# An Acid-Lined Patch Between Two Arginines: A Nanobody Meets 3-Dehydroquinate Dehydratase

Some protein surfaces offer a binder one obvious foothold. This one offers several that conflict. The target is an actinomycetote 3-dehydroquinate dehydratase, an enzyme of the shikimate pathway. Within a small area its surface presents acids (D3, D49, E62), arginines (R38, R65, R69) and a few nonpolar or aromatic side chains (L7, L51, V58, Y70). A side chain that suits one of these may sit badly beside its neighbor, so the chemical problem is one of placement: which charges to answer, and where to offer grease instead.

The binder is a nanobody, a single antibody domain that reaches its target through three loops, CDR1, CDR2 and CDR3. Both the structures and the outcomes described here were computed, and no binding was measured. Each round tried one change on the best design so far, called the template. Residues are numbered sequentially along each chain as shown.

Target: MNDNSILLAHGPNLNTLGTREPKIYGSTSLGEIETAVRVLGAELGLQVDTLQSNSESVLVQEVQRAKGRYDAIILNAGALTHYSFALGDALAYYGGLVVEVHMTNVYARENWRHLSVVAPHAKGSIVGFGAVGYELAVRAVKQFLSNSL

Starting design: QVQLVESGGGLVQAGGSLRLSCAVSGRTDDIQFNGWFRQAPGKEREFVAGISVNGGGTYVADSAKGRFTISRDNAKNSVYLQMDSLKPEDTALYYCAASDIDFGKRNYKADLYDYWGQGTQVTVSS

A model of the two together, with the target as the first chain:
Amino acid sequence: MNDNSILLAHGPNLNTLGTREPKIYGSTSLGEIETAVRVLGAELGLQVDTLQSNSESVLVQEVQRAKGRYDAIILNAGALTHYSFALGDALAYYGGLVVEVHMTNVYARENWRHLSVVAPHAKGSIVGFGAVGYELAVRAVKQFLSNSL
Amino acid sequence: QVQLVESGGGLVQAGGSLRLSCAVSGRTDDIQFNGWFRQAPGKEREFVAGISVNGGGTYVADSAKGRFTISRDNAKNSVYLQMDSLKPEDTALYYCAASDIDFGKRNYKADLYDYWGQGTQVTVSS
């Protein structure tokens, strides 16, 4: 199996973090988030690989390929969260530890954001804490991987 | 599919400069990391420099630090390697590579890259 490797995956439009609607999403760029997660991961003995795509097919493929390759996925699927049953099925196939992250509290926004195809396959969801949510997700992953061993 | 085409190689005297270009085409939204590798005759392919697509930084091998600079033009889907203060030991076939995953510090490993160009020859004469 893997050596405490995790995949941090981001879905559509998240490559614009830092410049897109900073009053809603904050000023932290995707590159800064990825770096912070790698640094914290390394401190906790986790190897972090990253991926962002605006393509549903890329996310589906990489989630499938994560089976037997990554001990956990930290996923912010962007808008795909709310409608991509293909991504949901890919997460079911993966079957490993998944932590869902959203920068905003999606439950305080439009009704269509309240549905998550990711959540049924996730151990839990962290929403509404901005970039801090990723730090929380890394620590959650460390806790559950350590407990499982 | 993703295709990578290198250009800008050639013959240059020691101390000179070259700029290599890599045109990236196809499904470019799949790419997370771009790298340059080189291979001299009889030697293994080695990492030269790399750049994160998402602003996570650039990486340059110790043998090229202070002399080579990697950059990316997102509008043109192009990756560049500026090579200054060239030495005869820089003579090699230079390859552009791309990966669907950013492996962080492991991005120096050639076997983690999904797409490769055909290479462009750089020859540095004394």
């Amino acid at each position: 199996m893997n050596d405490n490797s995790i995949l941090l995956a981001h879905g559509p439009n998240l490559n614009t973090l830092g410049t897109r609607e900073p009053k809603i999403y904050g000023s932290t760029s995707l590159g800064e988030i990825e770096t912070a997660v790698r640094v914290l991961g390394a401190e906790l003995g986790l190897q972090v690989d990253t991926l962002q795509s605006n393509s549903e097919s890329v996310l589906v493929q990489e989630v499938q390929r994560a089976k037997g390759r990554y001990d956990a996925i930290i996923l912010n699927a962007g808008a795909l969260t709310h409608y991509s049953f293909a991504l949901g099925d890919a997460l079911a196939y993966y079957g490993g530890l998944v932590v869902e992250v959203h920068m905003t509290n999606v439950y305080a926004r439009e009704n269509w954001r309240h549905l998550s195809v990711v959540a049924p396959h996730a151990k839990g969801s962290i929403v509404g804490f901005g970039a801090v949510g990723y730090e929380l997700a890394v620590r959650a992953v460390k806790q559950f991987l350590s407990n499982s061993l | 599919q993703v295709q990578l085409v290198e250009s800008g190689g050639g013959l240059v005297q020691a101390g000179g400069s070259l700029r290599l270009s890599c045109a990236v085409s196809g499904r470019t939204d799949d790419i997370q990391f771009n790298g340059w590798f080189r291979q001299a005759p009889g030697k293994e392919r080695e990492f030269v420099a790399g750049i994160s697509v998402n602003g996570g930084g650039t990486y340059v091998a110790d043998s090229a630090k202070g002399r080579f600079t990697i950059s990316r033009d997102n509008a043109k889907n192009s990756v560049y390697l500026q090579m200054d203060s060239l030495k005869p030991e820089d003579t090699a076939l230079y390859y552009c590579a791309a990966s669907d995953i950013d492996f962080g510090k492991r991005n120096y490993k050639a076997d983690l890259y999904d797409y490769w160009g055909q290479g462009t020859q750089v020859t540095v004469s004394s």

## The CDR2 loop

The opening round changed N54 in CDR2 to glycine. N54G was predicted to render the binder less potent at binding the target, and the starting design remained the template. N54 had rested against the target's L30, hydrogen-bonded to the target's E34, and shared a backbone-to-backbone hydrogen bond with the target's G31. The glycine kept only a faint touch on G31. Glycine has no side chain to offer, which probably accounts for the loss of the contacts with L30 and E34.

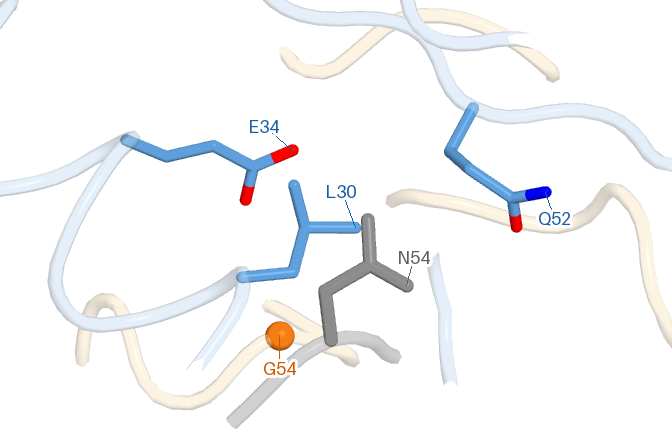
N54G in CDR2, with the old side chain in gray, the new one in orange and the target's L30, E34 and Q52 in blue. In every panel, a dashed line is a polar contact in that particular model; a bond that most other predictions lack is treated as absent in the text.

## The first half of CDR3

The next round turned to F103, in the first half of CDR3, and made it leucine. One would expect the F103L variant, compared with the template, to bind the target more weakly, so it was set aside. F103 had lain against the target's D49, whereas L103 only grazed D49 and Y70. The whole pose moved as well. The binder's Q32 left the target's L51 and Q52, and its N54 left L30, while its D100 settled against the target's V58 and E62 and hydrogen-bonded to Q61. The shift may have cost more than it gained, since it pressed one acid, D100, against another, E62.

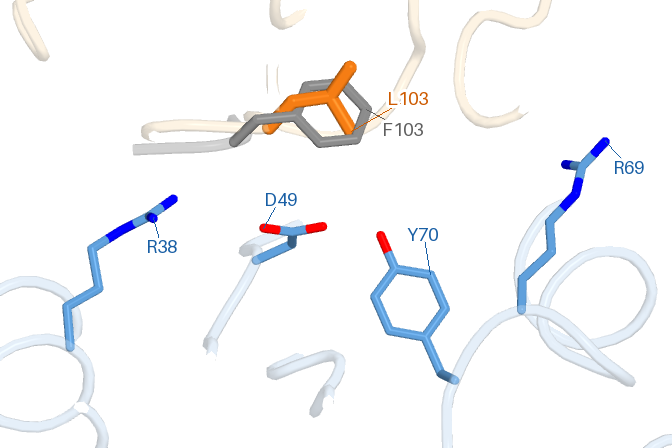
F103L in CDR3, shown with the target's R38, D49, R69 and Y70.

D100 itself, near the start of CDR3, was changed to phenylalanine in the round that followed. The D100F variant's engagement with the target was predicted to intensify, and it became the new template. The aspartate had sat near the target's E62, negative beside negative. F100 lay against the target's V58 instead. Around it, the binder's F103 gained a backbone hydrogen bond to the target's Q47 and contact with R69, although R106 lost its hydrogen bond to Q47 and the binder's D114 now came near E62. Trading a repelled charge for a nonpolar ring beside a valine is the likeliest source of the gain.

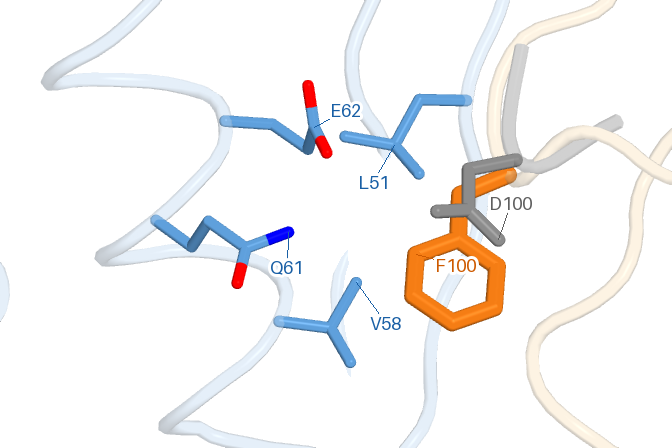
D100F in CDR3, shown with the target's L51, V58, Q61 and E62.

Two positions along, D102 was changed to asparagine. Grafting D102N onto the template was predicted to leave its grip on the target unchanged, and the template stood. D102 had formed a salt bridge with the target's R38, along with backbone hydrogen bonds to R38 and T50. N102 gave up the salt bridge but still hydrogen-bonded to R38, and both backbone bonds survived. The retained hydrogen bonds were apparently enough to make up for the missing charge.

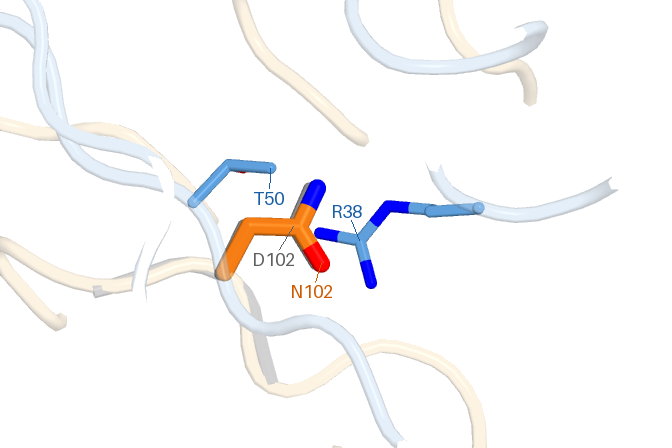
D102N in CDR3, shown with the target's R38 and T50.

F103L was then tried again, this time with F100 already in place. The change was predicted to render the binder more potent at binding the target, and it was carried forward. At position 103 itself the contacts thinned: F103 had touched D49 and R69 and made a backbone hydrogen bond to Q47, while L103 merely brushed the target's D49 and Y70. Q32 again left L51 and Q52, and N54 lost its hydrogen bond to E34. In exchange, the binder's F100 reached E62 and its I101 reached L7 and Y70. The same substitution had failed when position 100 was an aspartate, so its value seems to depend on having a nonpolar neighbor there to use the new pose.

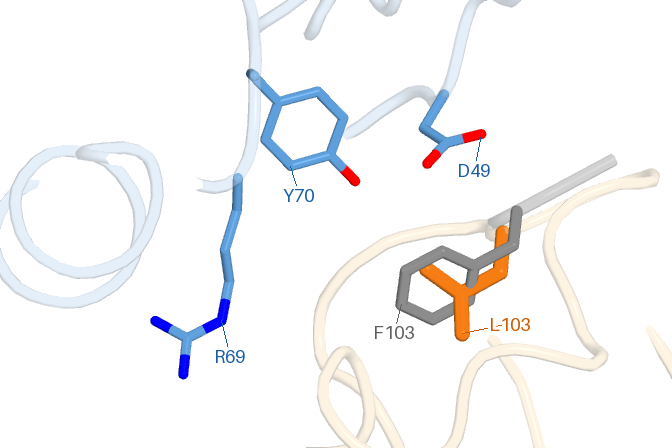
F103L on the template carrying F100, shown with the target's D49, R69 and Y70.

## The second half of CDR3

L112, in the second half of CDR3, was shortened to valine. One would expect the L112V variant, compared with the template, to bind the target far more weakly, and it was not kept. L112 had rested against the target's R69, which V112 barely met, and the binder's R27, in CDR1, came away from V58. Valine is smaller and may simply fall short of R69, though these modest losses do not fully explain so large a predicted drop.

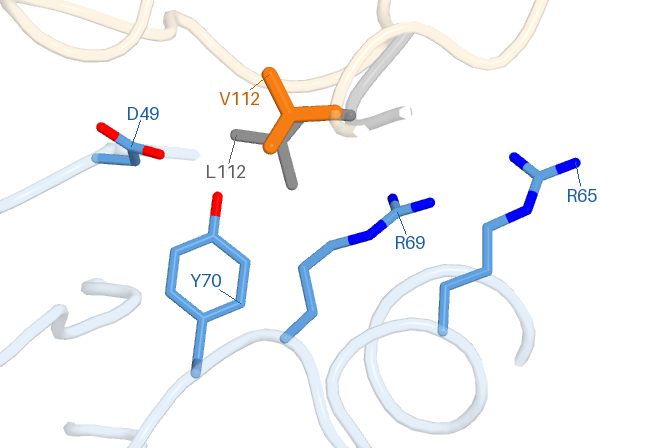
L112V in CDR3, shown with the target's D49, R65, R69 and Y70.

Near the end of the loop, Y115 was changed to phenylalanine, which removes only the hydroxyl group. The Y115F variant's engagement with the target was predicted to remain steady, and the template was retained. Y115 had made no more than a glancing contact with the target's Q61, and F115 made no lasting one. With so little contact at stake, the missing hydroxyl probably had little to take away.

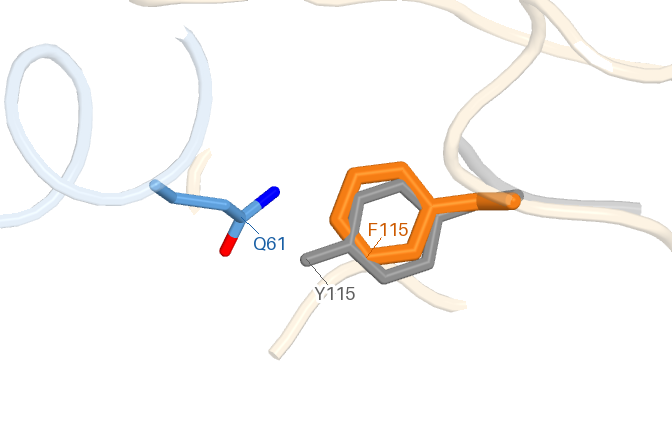
Y115F in CDR3, shown with the target's Q61.

R106, in the middle of CDR3, was replaced by lysine, another positively charged residue. Grafting R106K onto the template was predicted to loosen its grip on the target severely, and the change was dropped. R106 had bridged two target acids, D3 and D49, while lying against S5 and Q47. K106 kept the salt bridge with D49 and hydrogen-bonded to S5, but lost D3 and Q47. Losing one of two charge pairs may be part of the cost, yet the contacts do not account for its full size.

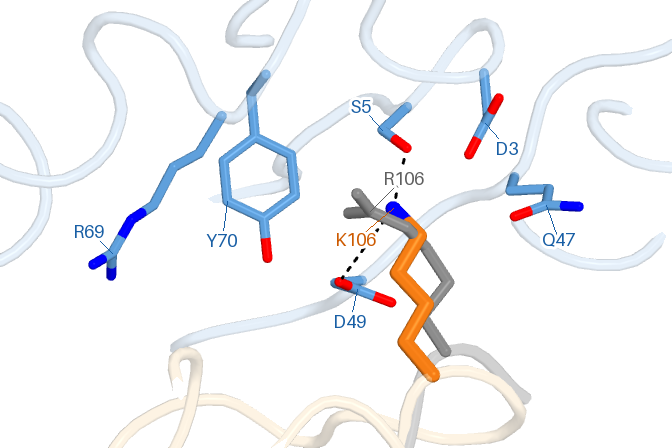
R106K in CDR3, shown with the target's D3, S5, Q47, D49, R69 and Y70.

## CDR1 and the start of CDR3

Attention moved to CDR1, where D30 became asparagine. D30N was predicted to render the binder neither more nor less potent at binding the target, and the template did not change. D30 had touched the target's V58 and hydrogen-bonded to S53. N30 kept V58 but lost S53, and the binder's R27 again left V58. Elsewhere, the binder's D114 formed a salt bridge with the target's R69, and Y115 hydrogen-bonded to R65. These gains and losses may have roughly cancelled.

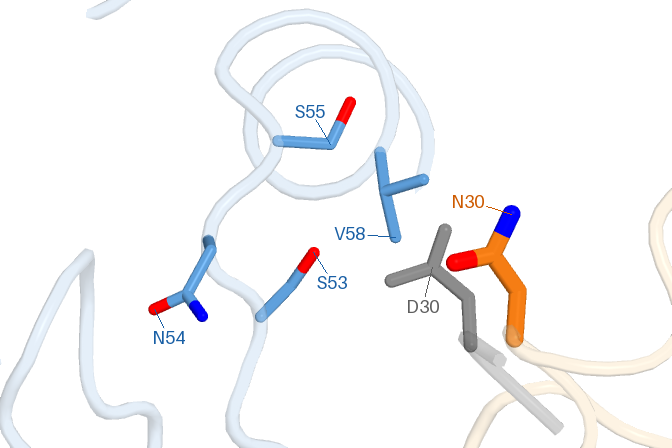
D30N in CDR1, shown with the target's S53, N54, S55 and V58.

Back at position 100, the phenylalanine was enlarged to tryptophan. One would expect the F100W variant, compared with the template, to bind the target far more weakly, and F100 stayed. On paper W100 looked well placed: it held V58 and E62 and added Q61. The only contact lost was that of the binder's R27 with V58, which had also gone in D30N without a predicted penalty. The contacts therefore do not explain the result, though tryptophan's greater bulk may fit this spot poorly.

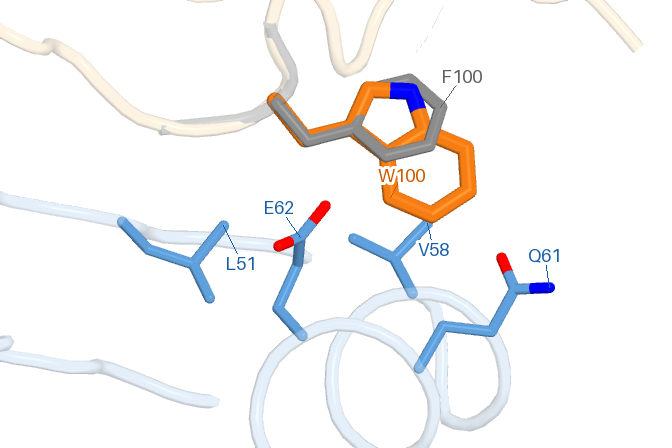
F100W in CDR3, shown with the target's L51, V58, Q61 and E62.

## The closing stretch of CDR3

D111 was changed to serine. The D111S variant's engagement with the target was predicted to hold steady, and the template was left as it was. D111 had met the target through its backbone, with hydrogen bonds to R65 and R69. S111 kept the one to R69 and lost the one to R65. Because the aspartate's side chain made no listed contact of its own, replacing it probably removed little.

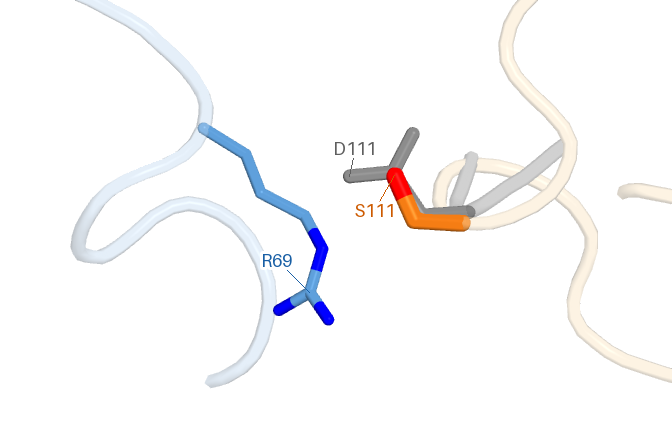
D111S in CDR3, shown with the target's R69.

D114, a little further along, became alanine. Grafting D114A onto the template was predicted to improve its grip on the target, and it became the new template. D114 had been pulled two ways: it formed a salt bridge with the target's R65 and a hydrogen bond to Q61, but also sat near the acid E62. A114 simply rested against R65. Nearby, the binder's L112 gained a backbone hydrogen bond to R65, and Y115 took up a hydrogen bond to Q61. Relief from the repulsion at E62 may have outweighed the lost salt bridge.

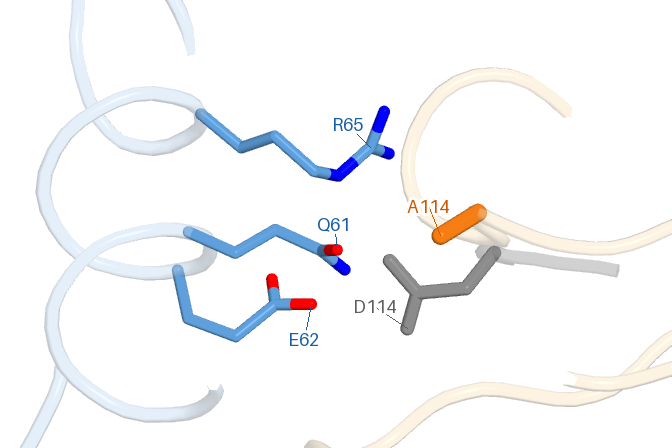
D114A in CDR3, shown with the target's Q61, E62 and R65.

## Positions 101 and 100, side by side

I101, whose side chain lay among the target's L7, D49, E62 and Y70, was changed to histidine. I101H was predicted to render the binder far less potent at binding the target, and the isoleucine was kept. The model could not settle on a reliable arrangement of the two proteins, so no replacement contacts can be read. A more polar side chain is probably a poor substitute for isoleucine beside L7 and Y70.

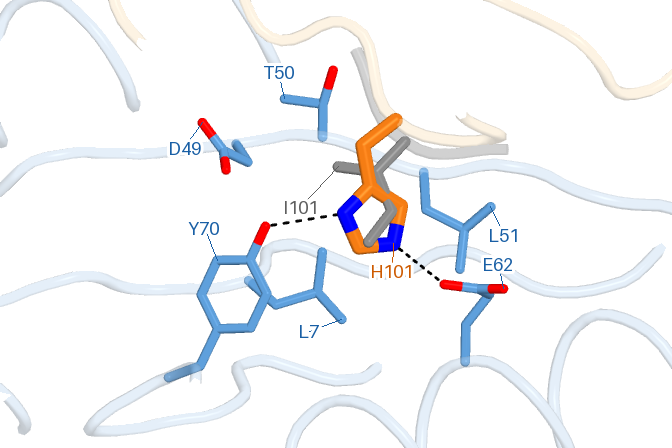
I101H in CDR3, shown with the target's L7, D49, T50, L51, E62 and Y70.

Position 100 was then returned to its original aspartate, with L103 and A114 both present. One would expect the F100D variant, compared with the template, to bind the target more weakly, and the phenylalanine stayed. D100 still touched V58 and E62 and even added a hydrogen bond to Q61. The binder's L112 also reached Y70, and its Y113 made a backbone hydrogen bond to R65. Against all this, an acid once more faced E62, and that repulsion is the likely cost.

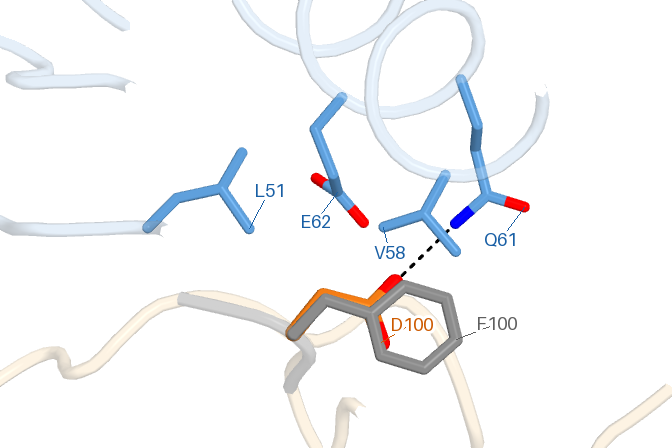
F100D in CDR3, shown with the target's L51, V58, Q61 and E62.

## The outer contacts of CDR3

Y115 was tested again, this time as glutamine. The Y115Q variant's engagement with the target was predicted to fade, and the template remained in place. By now Y115 hydrogen-bonded to the target's Q61; Q115 found no stable partner, and the binder's A114 drew away from R65. Two new hydrogen bonds, from the Q32 side chain to the backbone of Q52 and from the Y113 backbone to R65, did not make up the difference. Glutamine is polar but lacks the aromatic ring, which phenylalanine had preserved without a predicted loss.

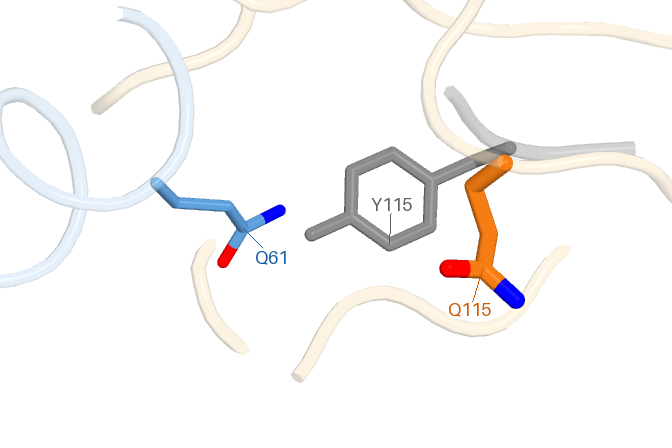
Y115Q in CDR3, shown with the target's Q61.

R106 was changed to serine, a far smaller and uncharged residue. Grafting R106S onto the template was predicted to leave its grip on the target unchanged, and the arginine was retained. In this template R106 had a salt bridge with D49 and lay against S5 and Q47, but no longer bridged D3. S106 kept a hydrogen bond to D49. The binder's K109 gained one to S5 and L112 touched Y70, although L112 lost its backbone bond to R65. The new contacts may have offset the old ones.

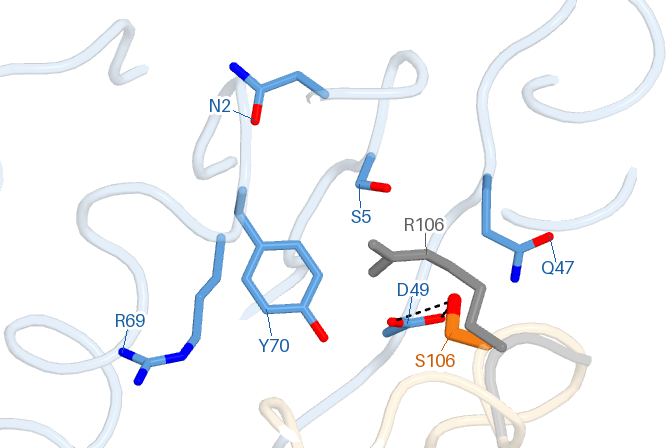
R106S in CDR3, shown with the target's N2, S5, Q47, D49, R69 and Y70.

L112 was changed to arginine. L112R was predicted to render the binder less potent at binding the target, and the leucine stayed. The new residue was hardly idle: R112 hydrogen-bonded to S5, Y70 and the backbone of R69, and lay against R69 and Y70, while the binder's R106 gained a hydrogen bond to S5. The backbone bond from position 112 to R65 was lost, however. Setting a positive charge beside the target's own arginine is a plausible reason that more contacts did not mean a better prediction.

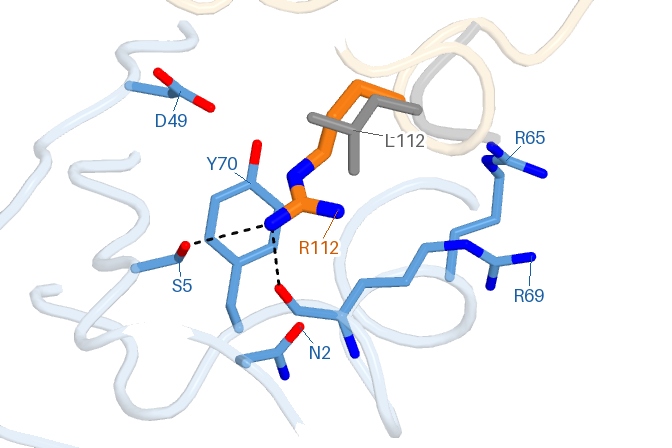
L112R in CDR3, shown with the target's N2, S5, D49, R65, R69 and Y70.

## What this site asks of a binder

The template at this point was the best design of the series. It carried D100F, F103L and D114A, and was predicted to bind far better than the starting design.

Final design: QVQLVESGGGLVQAGGSLRLSCAVSGRTDDIQFNGWFRQAPGKEREFVAGISVNGGGTYVADSAKGRFTISRDNAKNSVYLQMDSLKPEDTALYYCAASFIDLGKRNYKADLYAYWGQGTQVTVSS

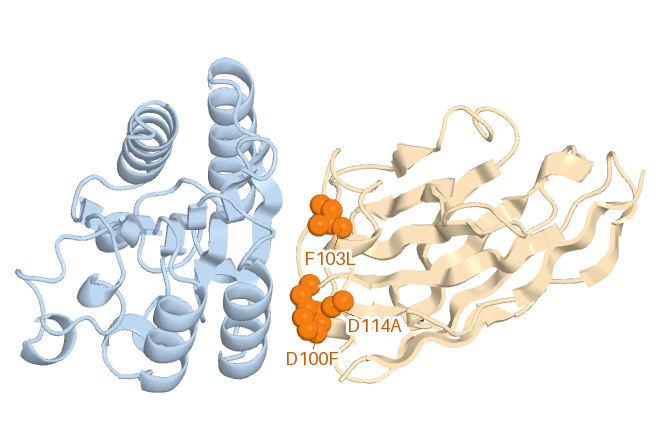
The whole final complex, with the target in pale blue, the binder in pale orange and the side chains that differ from the start as orange spheres.

The predictions favor a binder that leads with CDR3. Position 100 wants a phenylalanine against V58 and E62: aspartate was predicted to be worse with or without the other two changes, and tryptophan was worse still. Position 101 favors a nonpolar side chain among L7, D49, E62 and Y70, judging by the one replacement tried. Leucine at 103 is favored only alongside F100.

Position 102 needs to hold R38 and T50, largely through its backbone, and either aspartate or asparagine appears to serve. Position 112 favors leucine, since both a shorter side chain and a charged one were predicted to lose ground. Position 115 seems to want an aromatic ring, though its two variants were tried on different templates. Position 114 favors a small, uncharged residue over an acid.

Other positions look more forgiving. D30 and D111 each accepted a neutral replacement. R106 is harder to read: lysine was predicted to be very costly in one template and serine harmless in a later one. K109, which forms a salt bridge with the target's D3 in the final model, was never varied, nor was R27, which touches S55, S57 and V58.

The main things to avoid are an acid facing E62 and an added positive charge beside R69. Contacts alone are also an unsafe guide, since several variants that gained them were still predicted to bind less well.